A tyrosine on a helix stands out in the target site, its broad ring flanked by an isoleucine and a glutamine, with charged residues to either side. The target is a TerB family tellurite resistance protein from Arcobacteraceae, possibly a single domain of it, and the binder is a nanobody. All structures and binding effects here are computed estimates that experiments would have to confirm.

Target sequence: MYLNYLEENEKKAFLKLAHMIANSDDEFCDNERIIINSYCNEMGIRDIEFDKNELIDIVAYQFKTDQSRRIVIFELMNIINANGEFKDNERAIIDVLLKEFNIEEKFLNDVKQWSDSMSHLVEQGYKLVISFGTDNDIK

Starting nanobody: QVQLQESGGGLVQPGGSLRLSCAASGSDISREMMGWYRQAPGKQREPVAISKPRGGTGYAEPVKGRFTISRDNAQNKVYLQMNSLKPEDTAVYYCWLLEDDDYKDSWGQGTQVTVSS

A model of the two together, with the target as the first chain:
Amino acid sequence: MYLNYLEENEKKAFLKLAHMIANSDDEFCDNERIIINSYCNEMGIRDIEFDKNELIDIVAYQFKTDQSRRIVIFELMNIINANGEFKDNERAIIDVLLKEFNIEEKFLNDVKQWSDSMSHLVEQGYKLVISFGTDNDIK
Amino acid sequence: QVQLQESGGGLVQPGGSLRLSCAASGSDISREMMGWYRQAPGKQREPVAISKPRGGTGYAEPVKGRFTISRDNAQNKVYLQMNSLKPEDTAVYYCWLLEDDDYKDSWGQGTQVTVSS
Repeated sequence: MYLNYLEENEKKAFLKLAHMIANSDDEFCDNERIIINSYCNEMGIRDIEFDKNELIDIVAYQFKTDQSRRIVIFELMNIINANGEFKDNERAIIDVLLKEFNIEEKFLNDVKQWSDSMSHLVEQGYKLVISFGTDNDIK
Repeated sequence: QVQLQESGGGLVQPGGSLRLSCAASGSDISREMMGWYRQAPGKQREPVAISKPRGGTGYAEPVKGRFTISRDNAQNKVYLQMNSLKPEDTAVYYCWLLEDDDYKDSWGQGTQVTVSS
């Protein structure tokens, strides 16, 4: 959504973080693949292979401004929400980033609430467009 | 031009210790991320430890609790204290600097560390 605000070096660094999140529980699901592909398309860059030896501190250092740091946390929540649960391994990665970025837990909670609200609005949109035999069939 | 010169490598028995030193010139390391990478035979170069310009550190999992990175900004040096060394720590160790302005990496020539009976 906001990834084009990132500098070119930050875009590659973000993609590394996205892969770390997606691979944190040893399962890289189809929903996560779709999201990472959409990130690549938005940023106009090619996908990369996951490097398990990468240090998160080196990747996180690439993000220099409060704006870029907040965008990273915001956008990573999309991958986390694709799993349906905020798993301990994913949370551990986010906690490292919050500390490195000097971002308070409140921001993460606000992003989670925003993400949940967006999911609710999408569901409401489906109810308006896709009838399930409630309003559409009433004669 | 940034130049990095490592010293302190050598042959050591398992359980032993070594201290690597890196002298930097052409840059004031007080503003730069510094670190150590290593490359074992037949493997890719991998990060070992980093020292952030604002005082934090980071370590690869295999070396946590055994290795300690430190810096002396006044002498423009960075160090790696390696304790409880294991045969799998055998590698060429490279001093590394990441320039803040242009994200350019600078590397030392490397120093061999061999952990063998």

Residues are numbered sequentially along each chain, without an antibody numbering scheme. That tyrosine is the target's Tyr61. Its neighbors Asp57, Ile58 and Gln62 are also helical, as are Asn9 and Glu100, while Asn53, Leu55 and Lys64 lie in loops. The nanobody meets them with its three binding loops, CDR1, CDR2 and CDR3, and part of its framework. Every mutation is made in the nanobody, and each variant is compared with the reference, the best design so far.

Would you keep a variant with K52Y in CDR2 and L98N in CDR3, or drop it? Drop it; predicted binding suffers badly. In the reference, Lys52 forms salt bridges with the target's Asp57 and Glu100, and Leu98 lies against the target's Tyr61. The variant cannot be placed on the target with confidence, so its contacts are unknown. Tyrosine has no positive charge to offer the acids, and asparagine is a more polar partner for a ring than leucine. Either change could be responsible.

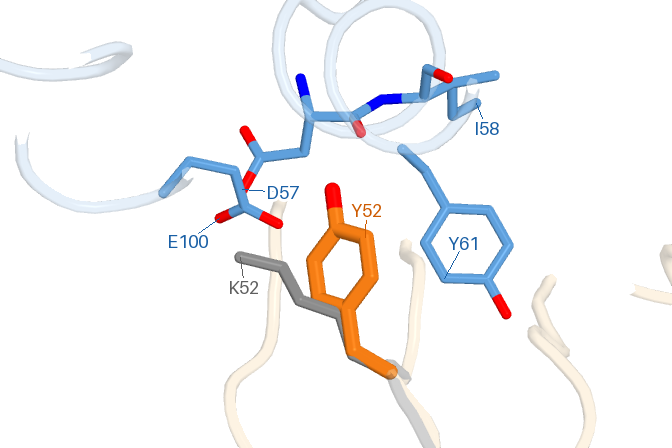
K52Y, with the variant laid onto the earlier design's pose near target Asp57, Ile58, Tyr61 and Glu100; the old side chain is gray, the new one orange and the target's residues blue. Here and below, any dashes link polar atoms that lie close in one sampled model; the text goes by what most predictions agree on, which may be fewer bonds.

Is D100E, in CDR3, a gain, a loss or a wash? A wash in the prediction, so the reference stays. The binder's Asp100 forms a salt bridge with the target's Lys64, whereas glutamate, one carbon longer, only grazes Lys64 and Tyr61. Since the bridge fades at no clear cost, it may contribute little, as is common for charge pairs exposed to water.

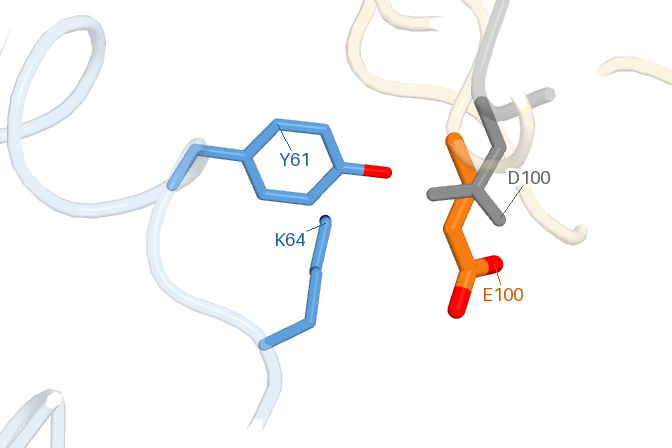
D100E beside target Tyr61 and Lys64.

What happens to binding when CDR3 carries W96L? It is predicted to deteriorate, and the mutation is set aside. Trp96 rests on the target's Ile58, and with leucine there the complex has no dependable arrangement. Leucine is hydrophobic too, but much smaller, which suggests that covering Ile58 from this position takes the reach and breadth of the tryptophan ring.

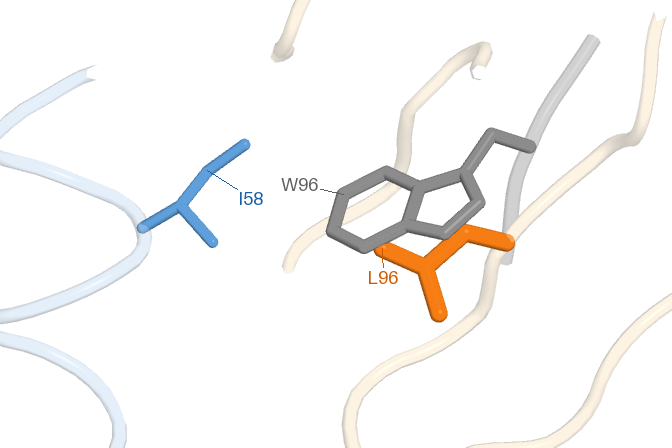
W96L beside target Ile58.

What consequence do M33Y in CDR1 and G58S in CDR2 have together? Modelled binding becomes much weaker, so neither is kept. Met33 fits against the target's Ile58 and Tyr61, while the binder's Gly58 just brushes the target's Asp57. No trustworthy placement emerges for the variant. A stiff ring may fail to fit where flexible methionine does, or serine may disturb a backbone suited to glycine; the paired mutations leave this open.

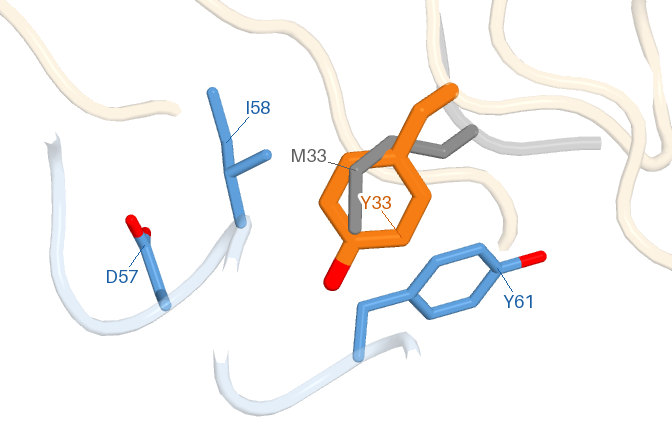
M33Y near target Asp57, Ile58 and Tyr61.

Does Y103N, in CDR3, leave binding intact? Yes, and it is predicted to improve it, making this variant the reference. Tyr103 spreads across the target's Asn9, Gln62 and Lys64. Asparagine touches less of the target, but it stays against Gln62 and forms a hydrogen bond to that residue's backbone. On this polar patch, a well-placed amide seems to be worth more than a broad aromatic surface.

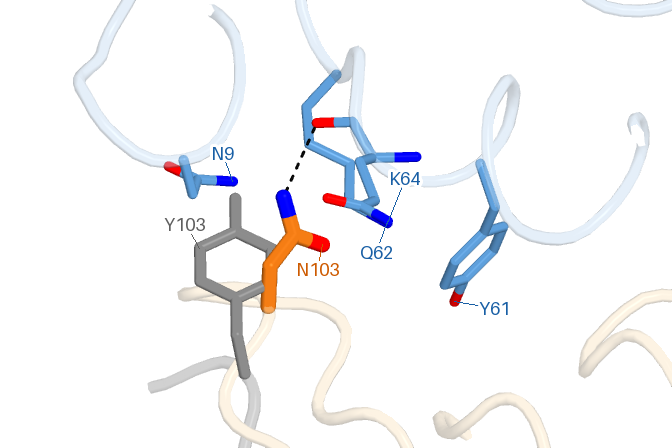
Y103N among target Asn9, Tyr61, Gln62 and Lys64.

Would you keep D100Y, in CDR3, or drop it? Keep it; computed binding improves, and the reference now carries Y103N and D100Y. Before this mutation, Asp100 touches and hydrogen-bonds to the target's Tyr61, as well as pairing with Lys64. Tyrosine gives up the salt bridge, lies against both residues and makes a backbone hydrogen bond with Lys64. The binder's Asn103 also gains a hydrogen bond to Lys64.

Lysine has a long hydrocarbon stem beneath its charge, so a ring can be a good partner for it. That packing and the new hydrogen bonds probably outweigh the lost charge pair, in keeping with the level result for D100E.

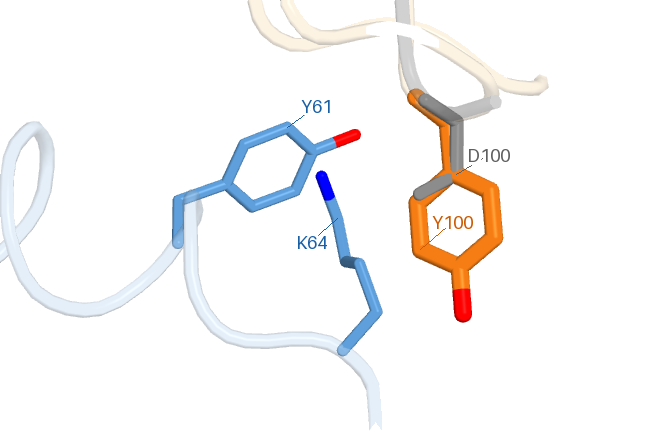
D100Y beside target Tyr61 and Lys64.

How about N103I in the same loop: gain, loss or wash? A large predicted loss, which leaves Asn103 in place. Isoleucine still touches the target's Gln62, but its side chain cannot reproduce asparagine's hydrogen bonds to the Gln62 backbone and to Lys64. The two residues are similar in size, so the missing polar groups are the likely cause, although isoleucine's branch near the backbone could also matter.

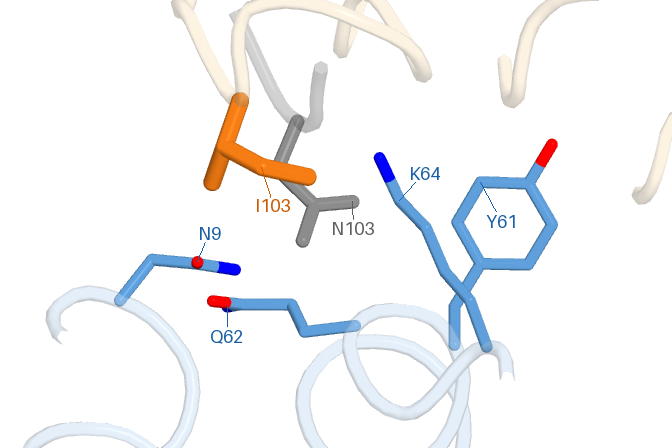
N103I among target Asn9, Tyr61, Gln62 and Lys64.

What happens to binding when the nanobody carries P53H in CDR2? It is expected to deteriorate sharply, so proline stays. The binder's Pro53 sits against the target's Tyr61, which histidine hardly reaches. The effect spreads: Met33 loses contact with the target's Ile58, and framework Pro47 with the target's Asn53. Proline restricts the backbone as well as offering a compact nonpolar surface, so replacing it may shift how the whole nanobody sits.

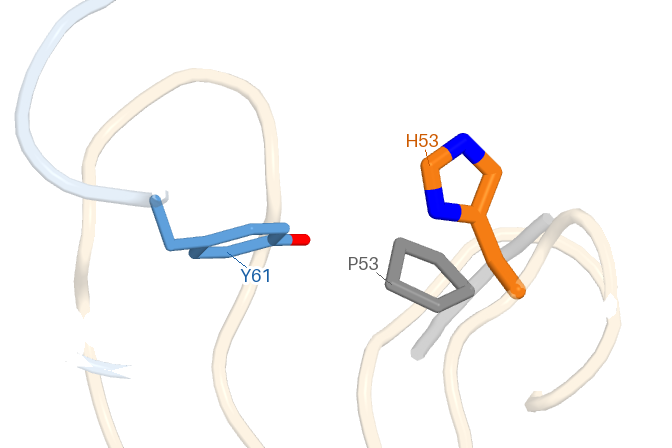
P53H beside target Tyr61.

What follows from combining K52R in CDR2 with N103H in CDR3? Predicted binding becomes far weaker, and the reference is unchanged. Lys52 pairs with the target's Asp57 and Glu100, and Asn103 bonds to Gln62 and Lys64, but the variant yields no reliable structure of the complex to compare. Arginine keeps the charge and histidine can form hydrogen bonds, yet both are bulkier and present their polar groups differently. Geometry may therefore matter at one or both positions.

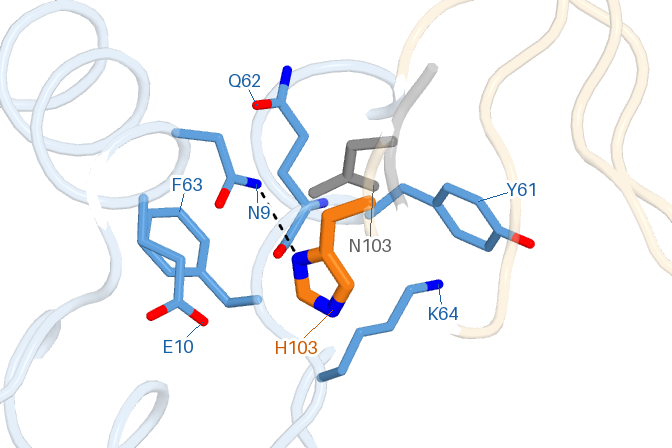
N103H near target Asn9, Tyr61, Gln62 and Lys64.

Does N103L, in CDR3, leave binding intact? No, it severely impairs modelled binding and is discarded. Leucine resembles asparagine in shape and remains against the target's Gln62, but the hydrogen bonds to Gln62 and Lys64 vanish. The binder's Tyr100 loses its backbone bond with Lys64 too. Because leucine lacks isoleucine's early branch and fares just as poorly, hydrogen bonding is the better explanation for asparagine's advantage.

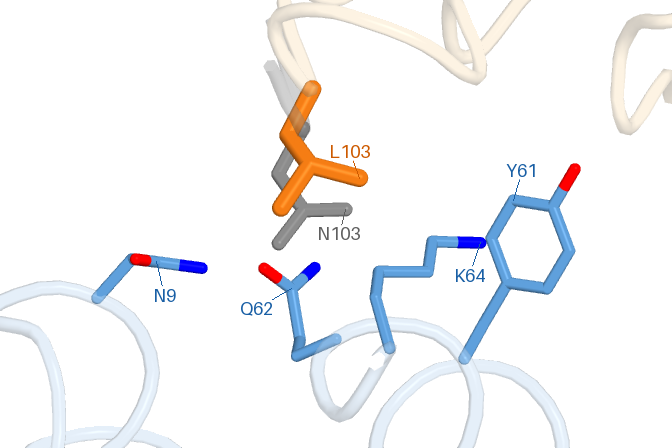
N103L among target Asn9, Tyr61, Gln62 and Lys64.

Would you keep or drop the variant with E32N in CDR1 and W96M in CDR3? Drop it; predicted binding suffers. Position 32 only skims the target's Tyr61, whether it holds glutamate or asparagine. Met96 makes no lasting contact with the target where Trp96 covered Ile58, and framework Glu46 loses a hydrogen bond to the target's Asn53. The earlier W96L result makes the loss of tryptophan the likelier cause, though this variant does not isolate it.

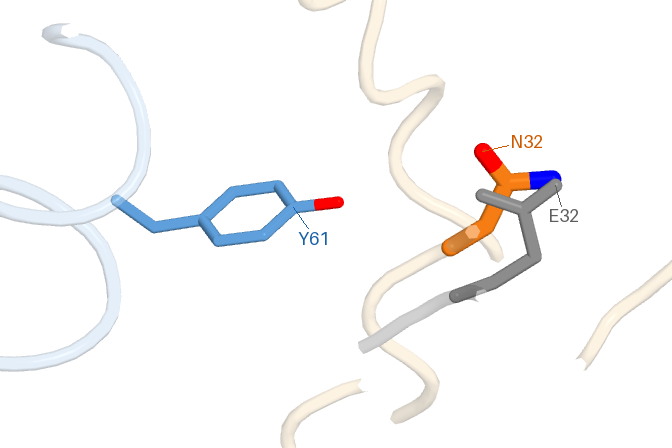
E32N beside target Tyr61.

And E32N in CDR1 with L98M in CDR3: gain, loss or wash? A predicted gain, and both mutations join the reference. Asn32 again makes only glancing contact with the target's Tyr61. Leu98 touched Tyr61 alone, whereas Met98 extends to Gln62 as well and makes a backbone hydrogen bond with Tyr61. A longer, unbranched side chain may let the loop settle more closely on the helix. The contacts point toward position 98, but the gain belongs to the pair, since neither mutation is tested alone.

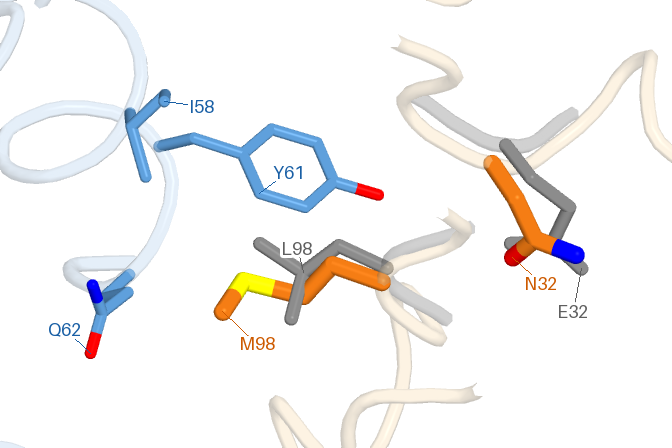
L98M and E32N near target Ile58, Tyr61 and Gln62.

What happens to binding when CDR3 carries D102N? It is predicted to stay level, so Asp102 remains. The aspartate residue makes a backbone hydrogen bond with the target's Asn9, while asparagine only brushes Asn9. Neither the negative charge nor that bond appears to count for much.

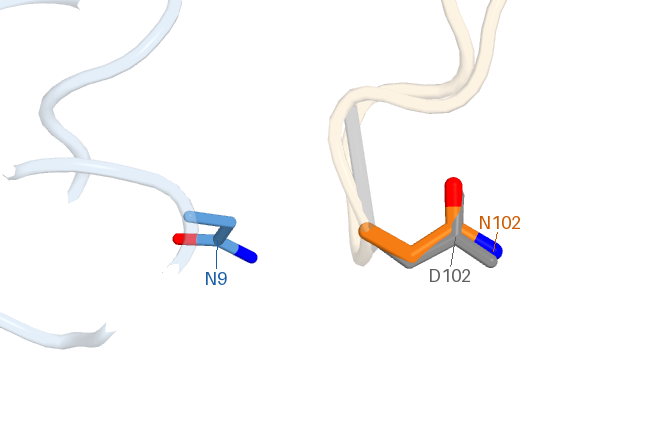
D102N beside target Asn9.

What consequence does D102S have at that same CDR3 position? Essentially none; computed binding is unchanged, and so is the reference. Serine preserves the backbone hydrogen bond with the target's Asn9 despite being smaller and neutral. This fits a position whose side chain has little work to do at the interface.

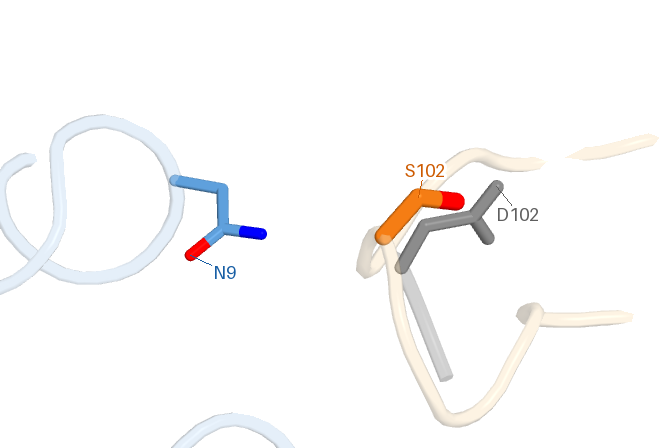
D102S beside target Asn9.

Does M98R, in CDR3, leave binding intact? No, predicted binding is greatly impaired, and methionine stays. Arginine still lies against the target's Tyr61 and Gln62, and it finds a hydrogen bond to the backbone of Ile58, but the backbone bond with Tyr61 is gone. The contacts alone hardly explain so large a drop. One possibility is that placing a charge beside the nonpolar Ile58 and the Tyr61 ring costs more in lost hydration than the new bond repays.

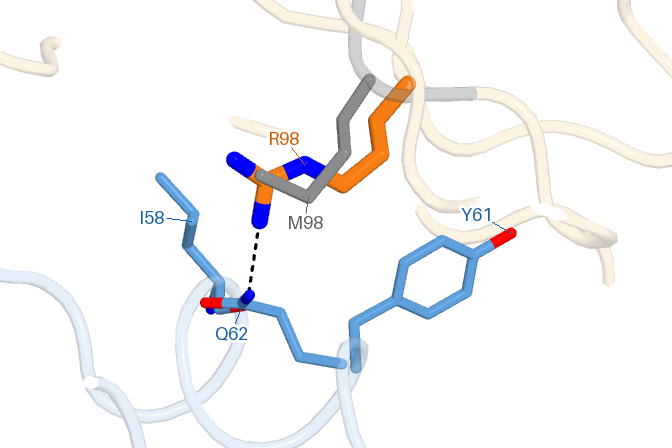
M98R near target Ile58, Tyr61 and Gln62.

Would you keep D28I in CDR1 together with D102N in CDR3? It makes little difference; predicted binding doesn't shift, and the reference stands. Position 28 has no persistent contact with the target as either aspartate or isoleucine, so the added hydrophobic surface seems to have nothing to meet. Asn102 retains the backbone hydrogen bond with the target's Asn9 this time. Outcomes are similar with and without that bond, again suggesting a minor role.

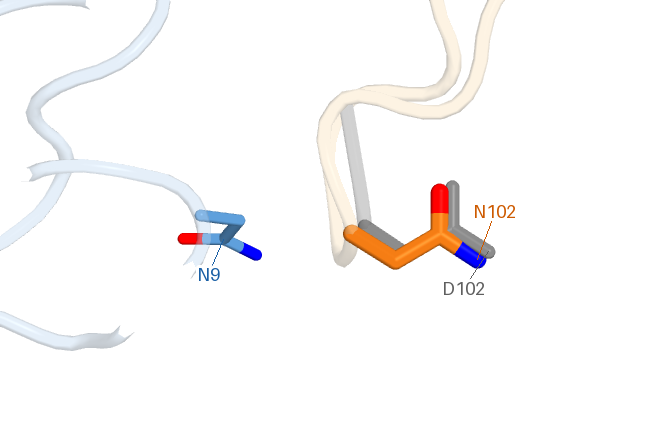
D102N beside target Asn9.

The best design overall carries E32N, L98M, D100Y and Y103N. It is predicted to bind far better than the starting nanobody, with moderate confidence in the modelled interface.

Final nanobody: QVQLQESGGGLVQPGGSLRLSCAASGSDISRNMMGWYRQAPGKQREPVAISKPRGGTGYAEPVKGRFTISRDNAQNKVYLQMNSLKPEDTAVYYCWLMEYDDNKDSWGQGTQVTVSS

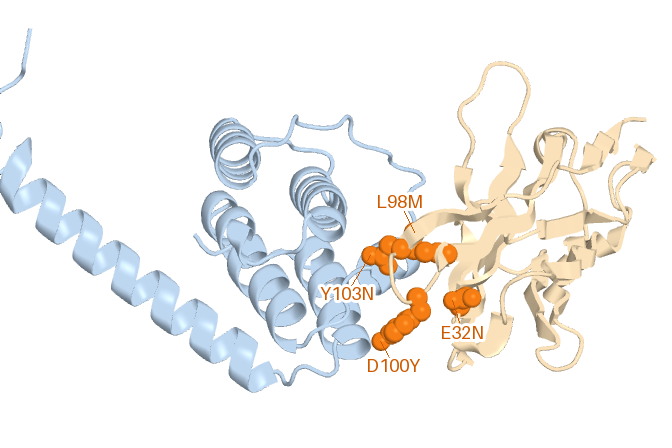
The whole final complex, with the target pale blue, the binder pale orange and the side chains that differ from the start shown as orange spheres.

So what does this target want? The predictions favor a close, largely nonpolar cover for its Ile58 and Tyr61: the binder's broad Trp96 over the isoleucine, compact Pro53 on the ring, and flexible Met33 and Met98 alongside. Tyr37, Pro47 and Ile50 complete the cover on Ile58, the last two also reaching the target's Leu55, though none of these is varied. Lys52 is best retained opposite the target's Asp57 and Glu100, bearing in mind that its replacements come only with other mutations.

Toward the target's Gln62 and Lys64, the predictions favor an aromatic ring at binder position 100 and a small hydrogen-bonding amide at 103, while positions 28 and 102 look tolerant of the changes tried. They argue against smaller aliphatic residues at 96, histidine at 53, arginine at 98, and purely hydrophobic side chains at 103.